Q: The target is a DUF3299 domain-containing protein from Alphaproteobacteria.

Target sequence: MNIRTSLGLAAFLLLAGPAVLAQTQGPLKPSESIWKPAPTPPGGVPWQVLESAQEDPRAAKTGAVKPLYPAAVKSLAGKKVKINGYMLPLGKGANQSHFVLLAYPPDCPFHLNPGPQQFIEVKVSSAIPMNYDVRTIEGTLELAGSDGGGVFYKISDGKEM

Starting minibinder: MSEREFRRFVRRAREFMIERGELAEPSTVTEGNIRIAITPGTEFRTSDGEIRRIYSLQVEIDGRVRNLRFTADLDDLDSVLEVVLRPLQ

Predicted structure:
């Protein structure tokens, strides 16, 4: 049981309190915000749908990060989808074949700690150049969360459009 | 500060993370009018079985703040920061 005493963990006092985290994850002002998820490509899947997945609190008791997928997300399982996002490289160099596709810009001050519903693990068969623009990825959407490893979404046969 | 000096600070922060393994808590480096803070974030297992973590980088220069997310294993972090931080120069 964690004791509420101020035992020498003063470092968390310097890490900014919950209010800072709440501010960075709070609602964006619609008319003035430039920090929106990547726009939905024509015929594509909106991030609002993918973000509707939630972490299963029962799995969290065992340290697992598993999804609760709503029906709208389940209907996409195994379908070819088109999704816009921002590349976060997992490899080295100017060309990437394995990366994370983020819902929000990597420099967004309000999305400092993206949850598993806010990214897709992507592999593409032909490496593509790294840049920080919106990227359009097409591929077969896998609902990959059953292993509890914190990846809700994968595209293993990706192609940039 | 020069663009070259700034990139050198970012490289030092990345080397610090690699040398000490996975960051357990935020780390801050301050040099003159520049402050660099790195905060560990979301962890996940890739399809290859590798454990990866998304980090949040915050750079403050003369009160102007920019943020960037990155993974700790990127050798090209300097290139990423050149694009993101260019408006601060």
């Amino acid at each position: 049981m964690n004791i509420r005493t101020s035992l020498g963990l003063a470092a968390f006092l310097l890490l900014a309190g919950p209010a800072v985290l709440a501010q960075t994850q709070g609602p964006l002002k619609p008319s003035e915000s430039i920090w929106k998820p990547a726009p939905t490509p024509p015929g594509g899947v909106p991030w609002q749908v993918l973000e509707s997945a939630q972490e299963d609190p029962r799995a969290a008791k065992t340290g697992a990060v598993k999804p609760l997928y709503p029906a709208a997300v389940k209907s996409l399982a195994g379908k070819k989808v088109k999704i816009n996002g921002y590349m976060l490289p997992l490899g080295k160099g100017a060309n990437q074949s394995h990366f994370v596709l983020l819902a929000y810009p990597p420099d967004c001050p309000f999305h400092l700690n993206p949850g598993p519903q806010q990214f897709i693990e992507v592999k593409v068969s032909s490496a593509i150049p790294m840049n920080y623009d919106v990227r359009t990825i097409e591929g077969t959407l896998e609902l990959a969360g059953s292993d509890g490893g914190g990846v809700f979404y994968k595209i293993s046969d990706g192609k940039e459009m | 500060m020069s663009e070259r000096e700034f990139r050198r600070f970012v490289r030092r922060a990345r080397e610090f993370m690699i040398e000490r393994g996975e960051l357990a808590e935020p780390s801050t480096v301050t040099e003159g009018n520049i402050r660099i803070a790195i905060t560990p974030g979301t962890e996940f297992r890739t399809s290859d079985g590798e454990i990866r973590r998304i980090y949040s980088l915050q750079v403050e220069i003369d009160g102007r703040v920019r943020n960037l997310r990155f993974t700790a294993d990127l050798d090209d972090l300097d290139s990423v920061l050149e694009v993101v931080l260019r408006p601060l120069q």

A: Every structure here, and every rise, fall or standstill in binding, is a computed estimate rather than a measurement.

Q: The first step is N67S, in binder strand 4, where Asn67 rests against the target's Pro109. How is the favourability of binding affected?

A: It is predicted to be essentially unaffected, so the starting design remains the running best. The binder shifts, and serine only grazes target Pro106, Asp107 and Pro109, suggesting that asparagine contributes little.

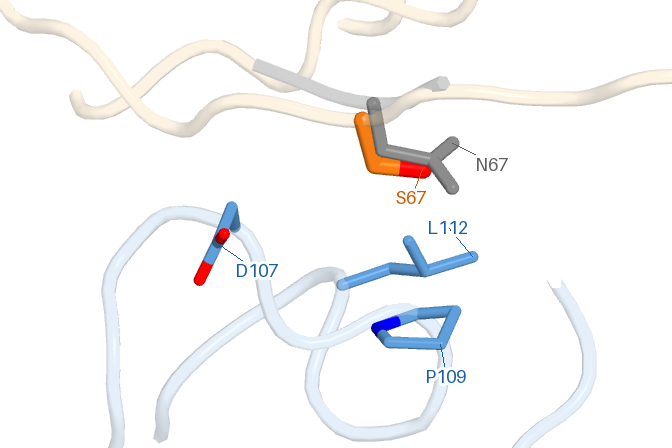
N67S, with the old side chain gray, the new one orange, and target Asp107, Pro109 and Leu112 blue. Here and below, any dashes link polar atoms that lie close in one sampled model; the discussion ignores those that don't recur across predictions.

Q: I'm considering ordering T46R/S79A. Binder Thr46, in strand 2, touches target His98, while Ser79, in helix 2, has no steady partner. Does it bind better or worse?

A: Worse, by prediction. Arg46 reaches target Leu90 and hydrogen-bonds to His98, but the binder moves and its Asp48 loses a salt bridge to target Lys123. That trade may be costly, though this step cannot separate the edits.

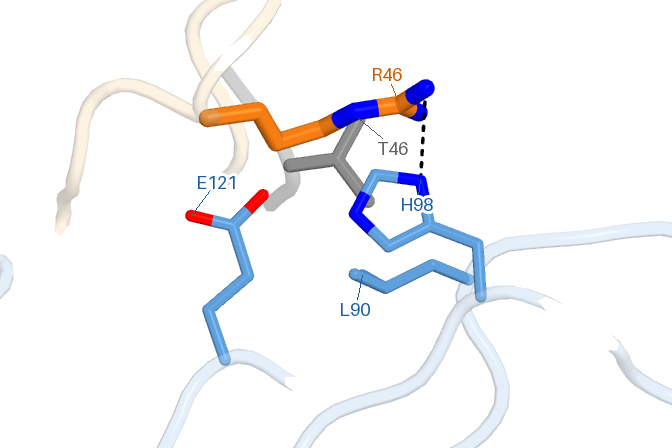
T46R beside target Leu90, His98 and Glu121.

Q: Binder Ile36, in strand 2, makes no lasting target contact. In which direction does I36M push binding?

A: Upward in the prediction, so I36M is carried forward. Methionine also stays off the target. Elsewhere, binder Arg45 gains a salt bridge to target Asp147, and binder Asp75 loses one to target Lys92. These contacts don't clearly explain the gain.

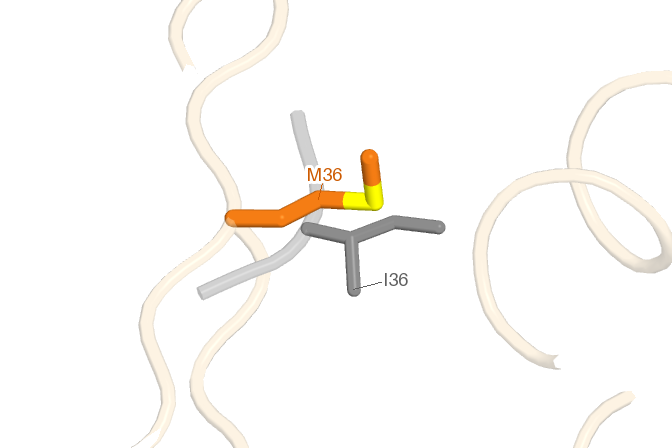
I36M, with no target residue near enough to draw.

Q: Binder Arg69, in strand 4, hydrogen-bonds to the target backbone at Tyr104, Pro105, Pro106 and His111. Is binding gained or reduced with R69Q?

A: Neither; predicted binding is about the same, and arginine stays. In a shifted pose, glutamine retains the backbone pairing with target Pro106, the bond to His111 and contact with Leu112, which may be enough.

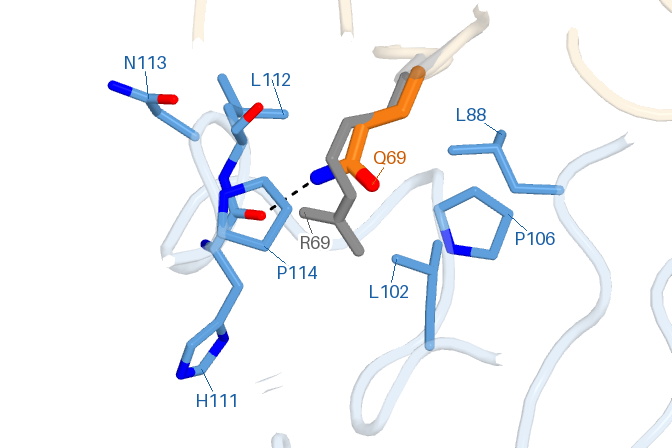
R69Q among target residues including Pro106, His111 and Leu112.

Q: Would T46R alone, replacing the threonine against target His98, tighten or loosen the grip?

A: It is expected to loosen it. Arginine again touches target Leu90 and bonds to His98, and binder Asp48 again loses target Lys123. Binder Thr42 also leaves target Phe119. The long, positive side chain probably disturbs its neighbours, even without S79A.

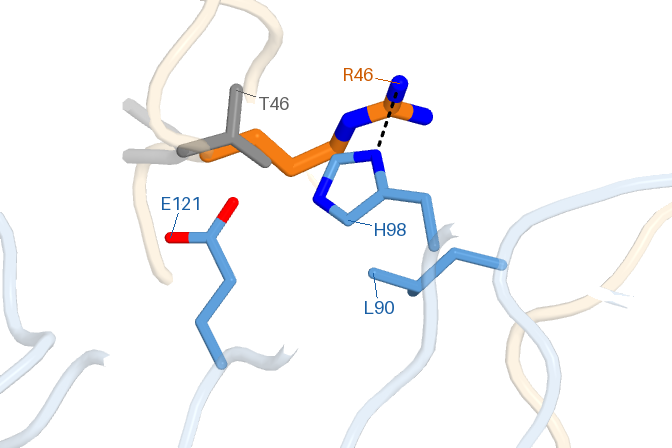
T46R with target Leu90, His98 and Glu121.

Q: In binder strand 2, Gly41 brushes target Asn113, while Arg45 pairs backbones with target Gly149 and forms a salt bridge to Asp147. What does G41S/R45N do to the favourability of binding?

A: It falls steeply in the prediction. Ser41 has no steady contact, Asn45 merely skims target Val151, and binder Thr42 loses contacts with target Asn113, Pro114 and Phe119. The strand seems to slip from its seat, and either edit could be responsible.

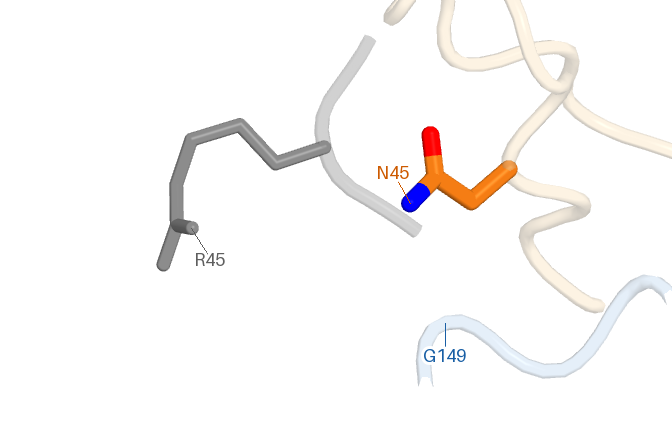
R45N near target Gly149.

Q: Suppose I order G41I/T46L, replacing the glycine near target Asn113 and the threonine on target His98. Is that better or worse than the running best?

A: Far worse, as computed. No reliable bound arrangement emerges, so there are no new contacts to interpret. Added bulk may crowd strand 2, but neither edit can be singled out.

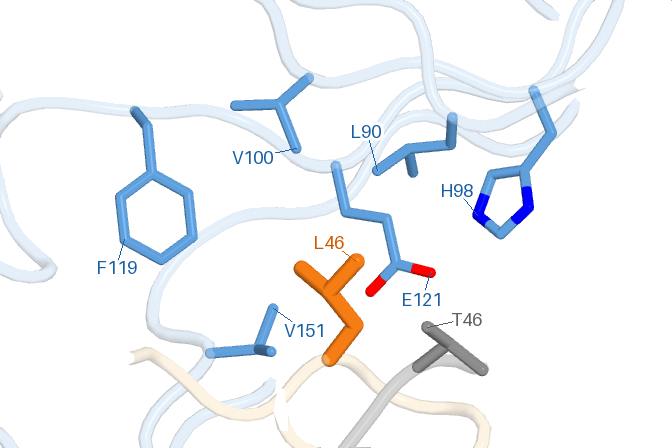
T46L with target residues including Leu90, His98 and Val100.

Q: Binder Phe44, in strand 2, nestles against target Val100, Phe119, Gly150 and Val151, and binder Asn67 now touches target Leu112. Which way does F44E/N67R push binding?

A: Sharply downward in the prediction, with no trustworthy placement of the binder. Putting a carboxylate into a nonpolar patch is a plausible cause, although N67R may share the blame.

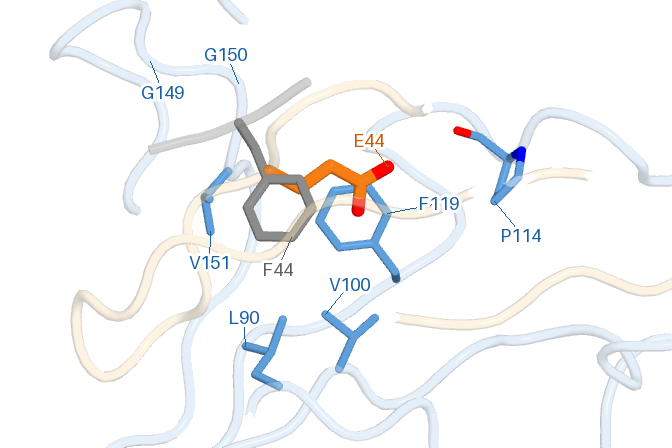
F44E amid target residues including Val100, Phe119 and Val151.

Q: Binder Arg52, in strand 3, lies against target Leu90 and hydrogen-bonds to its backbone. Is binding gained or reduced with R52L?

A: Predicted binding is reduced. Leucine still touches Leu90, but its side chain cannot make the bond. The pose changes, and binder Thr71 loses target Leu88 and Pro89, so arginine may help position this edge.

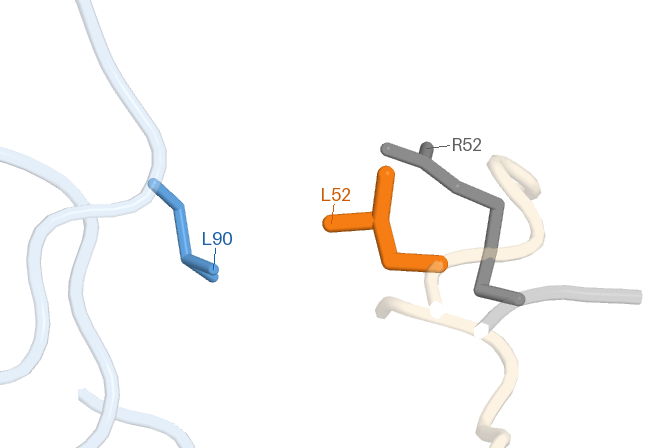
R52L beside target Leu90.

Q: Binder Asp75, in a loop, leans on target Lys92. Would D75R tighten or loosen the grip?

A: The modelled grip loosens. Arginine finds no steady partner, and the binder shifts so that its Asp76 meets Lys92 instead. Repulsion between the two positive side chains is a likely reason.

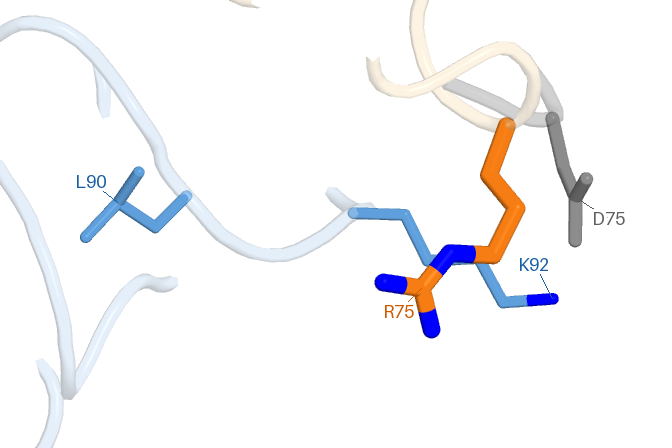
D75R near target Leu90 and Lys92.

Q: The neighbouring binder residue, Asp76, has no regular target contact in the running best. How does D76W affect the favourability of binding?

A: It hardly changes in the prediction, and the edit is left behind. Tryptophan reaches target Pro89 and Met130, but covering that extra surface apparently brings no net benefit.

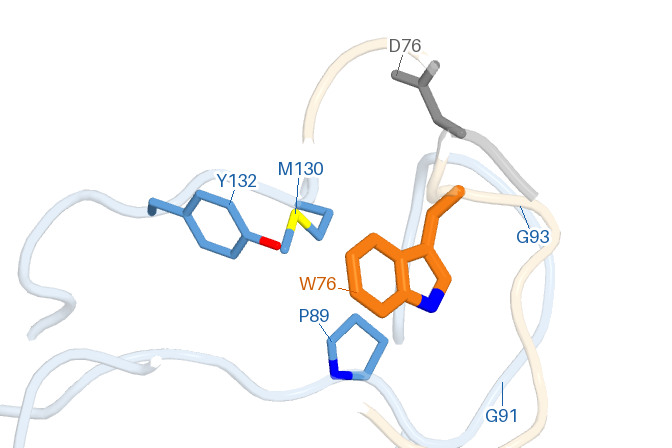
D76W with target residues including Pro89, Met130 and Tyr132.

Q: I'm weighing an order for T39I/N67S. Binder Thr39, in strand 2, has no stable contact, and Asn67 touches target Leu112. Better or worse?

A: Better; predicted binding improves, and both edits join I36M in the running best. Ile39 stays off the target, Ser67 lightly brushes the target loop around Pro109, and binder Ser56 gains a hydrogen bond to the backbone of target Leu112, which may help. N67S alone is neutral on the starting design, so the gain may come from T39I or from the combination.

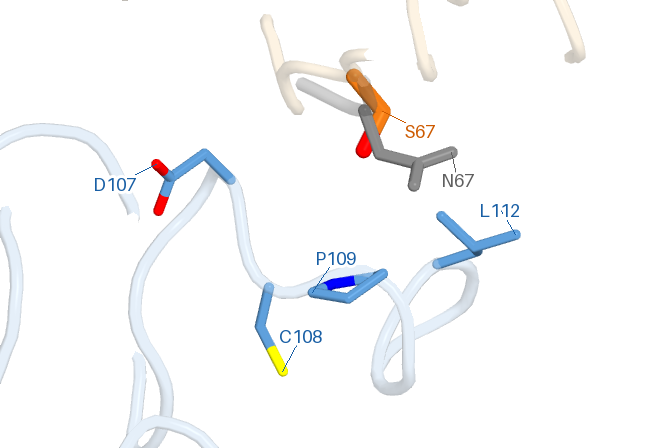
N67S beside target Asp107, Cys108, Pro109 and Leu112.

Q: Binder Phe6, in helix 1, has no sustained contact with the target. In which direction does F6L push binding?

A: Downward, by prediction. Leucine has none either, yet the pose moves, parting binder Leu74 from target Pro89 and binder Val80 from target Tyr132. The ring may support the binder's own fold.

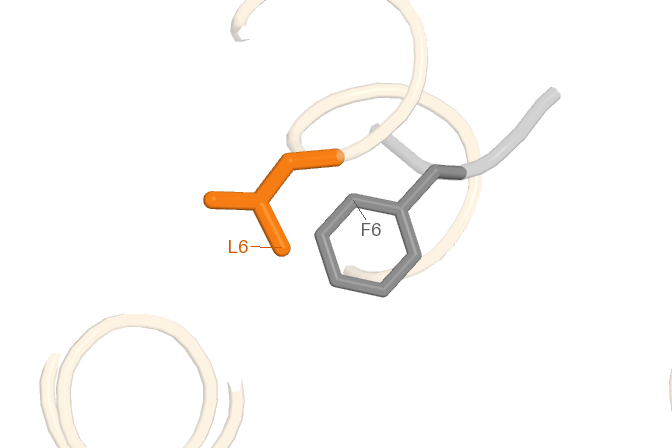
F6L, with no target residue close enough to show.

Q: Binder Arg69 now bonds to the target backbone at Pro106, Cys108 and His111, while Pro87, in binder helix 2, lacks a steady partner. Is binding gained or reduced with R69Q/P87M?

A: Reduced, as computed. Gln69 bonds to target Pro106, His111 and Leu112, and Met87 reaches target Asp107, but binder Ser56, Leu74 and Val80 all lose contacts. The earlier tolerance of R69Q casts suspicion on P87M, though the running best has changed since.

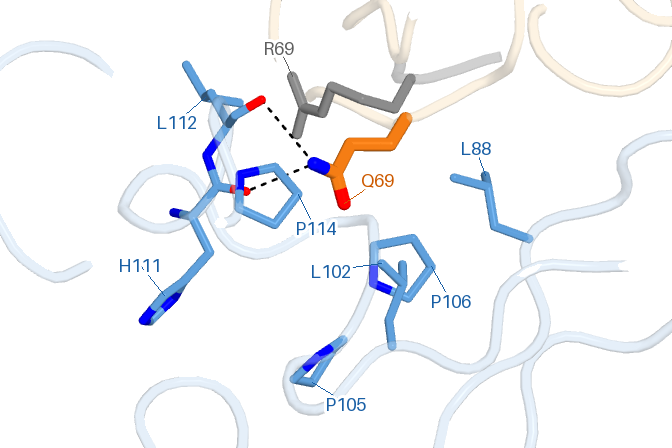
R69Q with target residues including Pro105, Pro106, His111 and Leu112.

Q: Would L74V, at the binder loop residue resting on target Pro89, tighten or loosen the grip?

A: It is predicted to loosen it. Valine keeps no steady target contact and the pose shifts. One carbon shorter, it probably cannot reach the proline.

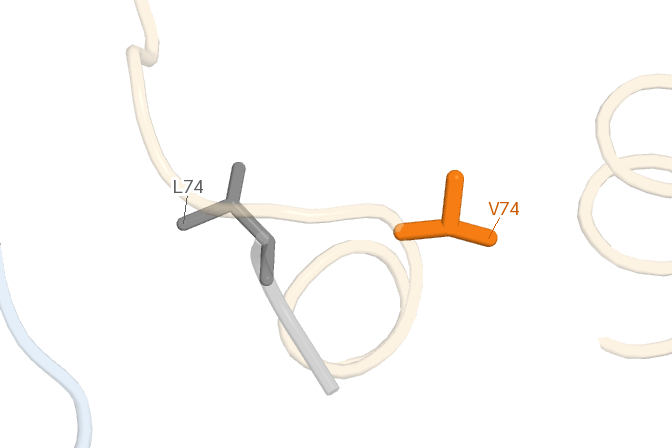
L74V, with no target residue within drawing distance.

Q: Binder Val83, in helix 2, touches target Leu28. What happens to the favourability of binding with V83Y?

A: It goes down in the prediction. Tyrosine settles against target Tyr132, while binder Val80 loses that same partner. The large ring seems to displace an existing contact and move the binder.

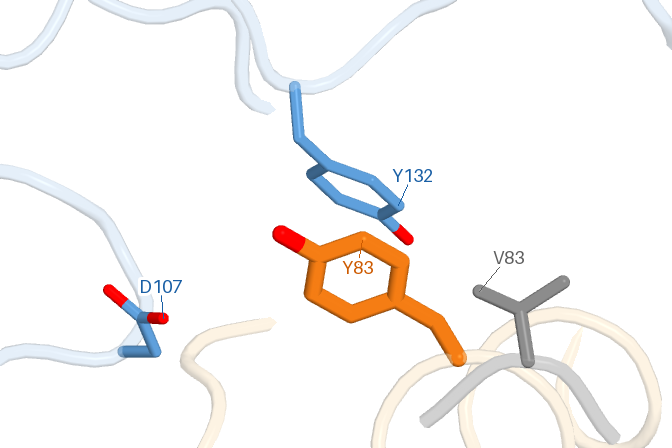
V83Y near target Asp107 and Tyr132.

Q: What about ordering S67R/R69S? Binder Ser67 skims the target loop around Pro109, and Arg69 bonds along its backbone. Does that bind better or worse?

A: Worse; predicted binding drops. Arg67 lies against target Pro109 and Leu112, and Ser69 bonds to the backbone of target Pro106 and Leu112. However, binder Ser56, Leu74 and Val80 again lose contacts as the pose shifts. That may outweigh the gains, with neither edit isolated.

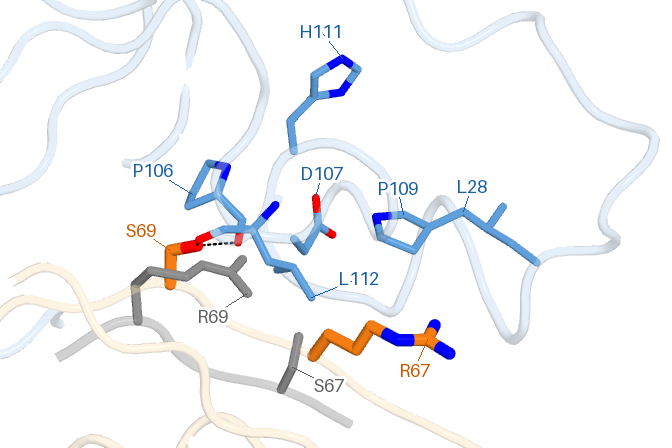
S67R/R69S with target residues including Pro106, Pro109 and Leu112.

Q: Binder Thr42, in strand 2, hydrogen-bonds to target Asn113 and Pro114 and touches Phe119. Where does T42S push binding?

A: Nowhere much in the prediction, so threonine stays. Serine only grazes Asn113, but as the binder resettles, its Ile54 meets target Phe119 and its Arg69 meets target Pro114, perhaps compensating.

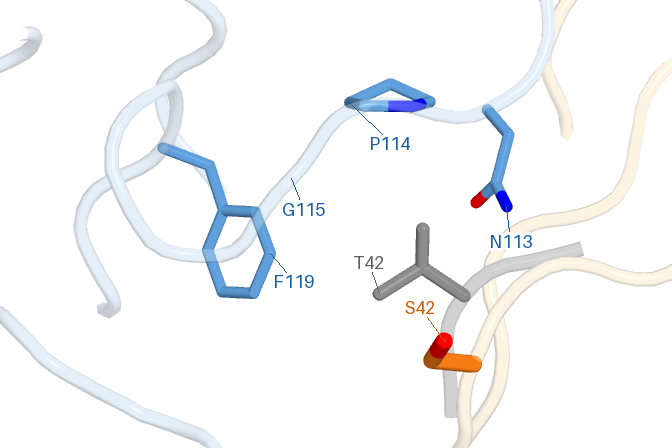
T42S beside target Asn113, Pro114, Gly115 and Phe119.

Q: Which design is best overall?

A: The one carrying I36M/T39I/N67S, which is predicted to bind better than the start and has a confidently modelled interface.

Its sequence: MSEREFRRFVRRAREFMIERGELAEPSTVTEGNIRMAIIPGTEFRTSDGEIRRIYSLQVEIDGRVRSLRFTADLDDLDSVLEVVLRPLQ

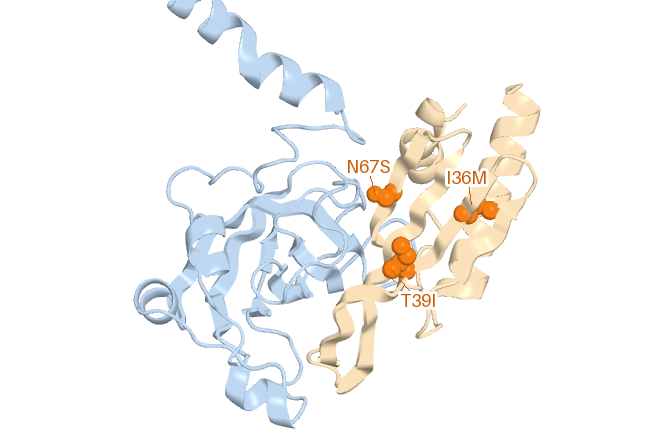
The final complex, with the target pale blue, the binder pale orange and the I36M/T39I/N67S side chains as orange spheres.

Q: What does this target want from a binder?

A: The predictions favor a well-seated strand 2. Binder Phe44 covers the nonpolar patch at target Val100 and Phe119, Arg45 pairs backbones with target Gly149, and a compact Thr46 sits by target His98, followed by an acidic Asp48 facing target Lys123. The evidence for keeping binder Gly41, Phe44 and Arg45 comes only from paired edits.

Elsewhere, they favor a hydrogen-bond donor at binder position 52 for target Leu90, leucine's reach at 74 for target Pro89, and a small nonpolar residue at 83 that leaves Val80 on target Tyr132. Binder position 69 holds the target backbone around Pro106. As single edits, glutamine there and serine at 42 are tolerated.

They disfavor arginine at binder positions 46 and 75, tyrosine at 83, leucine at 6, and new contacts bought at the expense of established ones. Both predicted gains involve strand 2 residues with no steady target contact, so positions that may support the interface indirectly deserve attention too.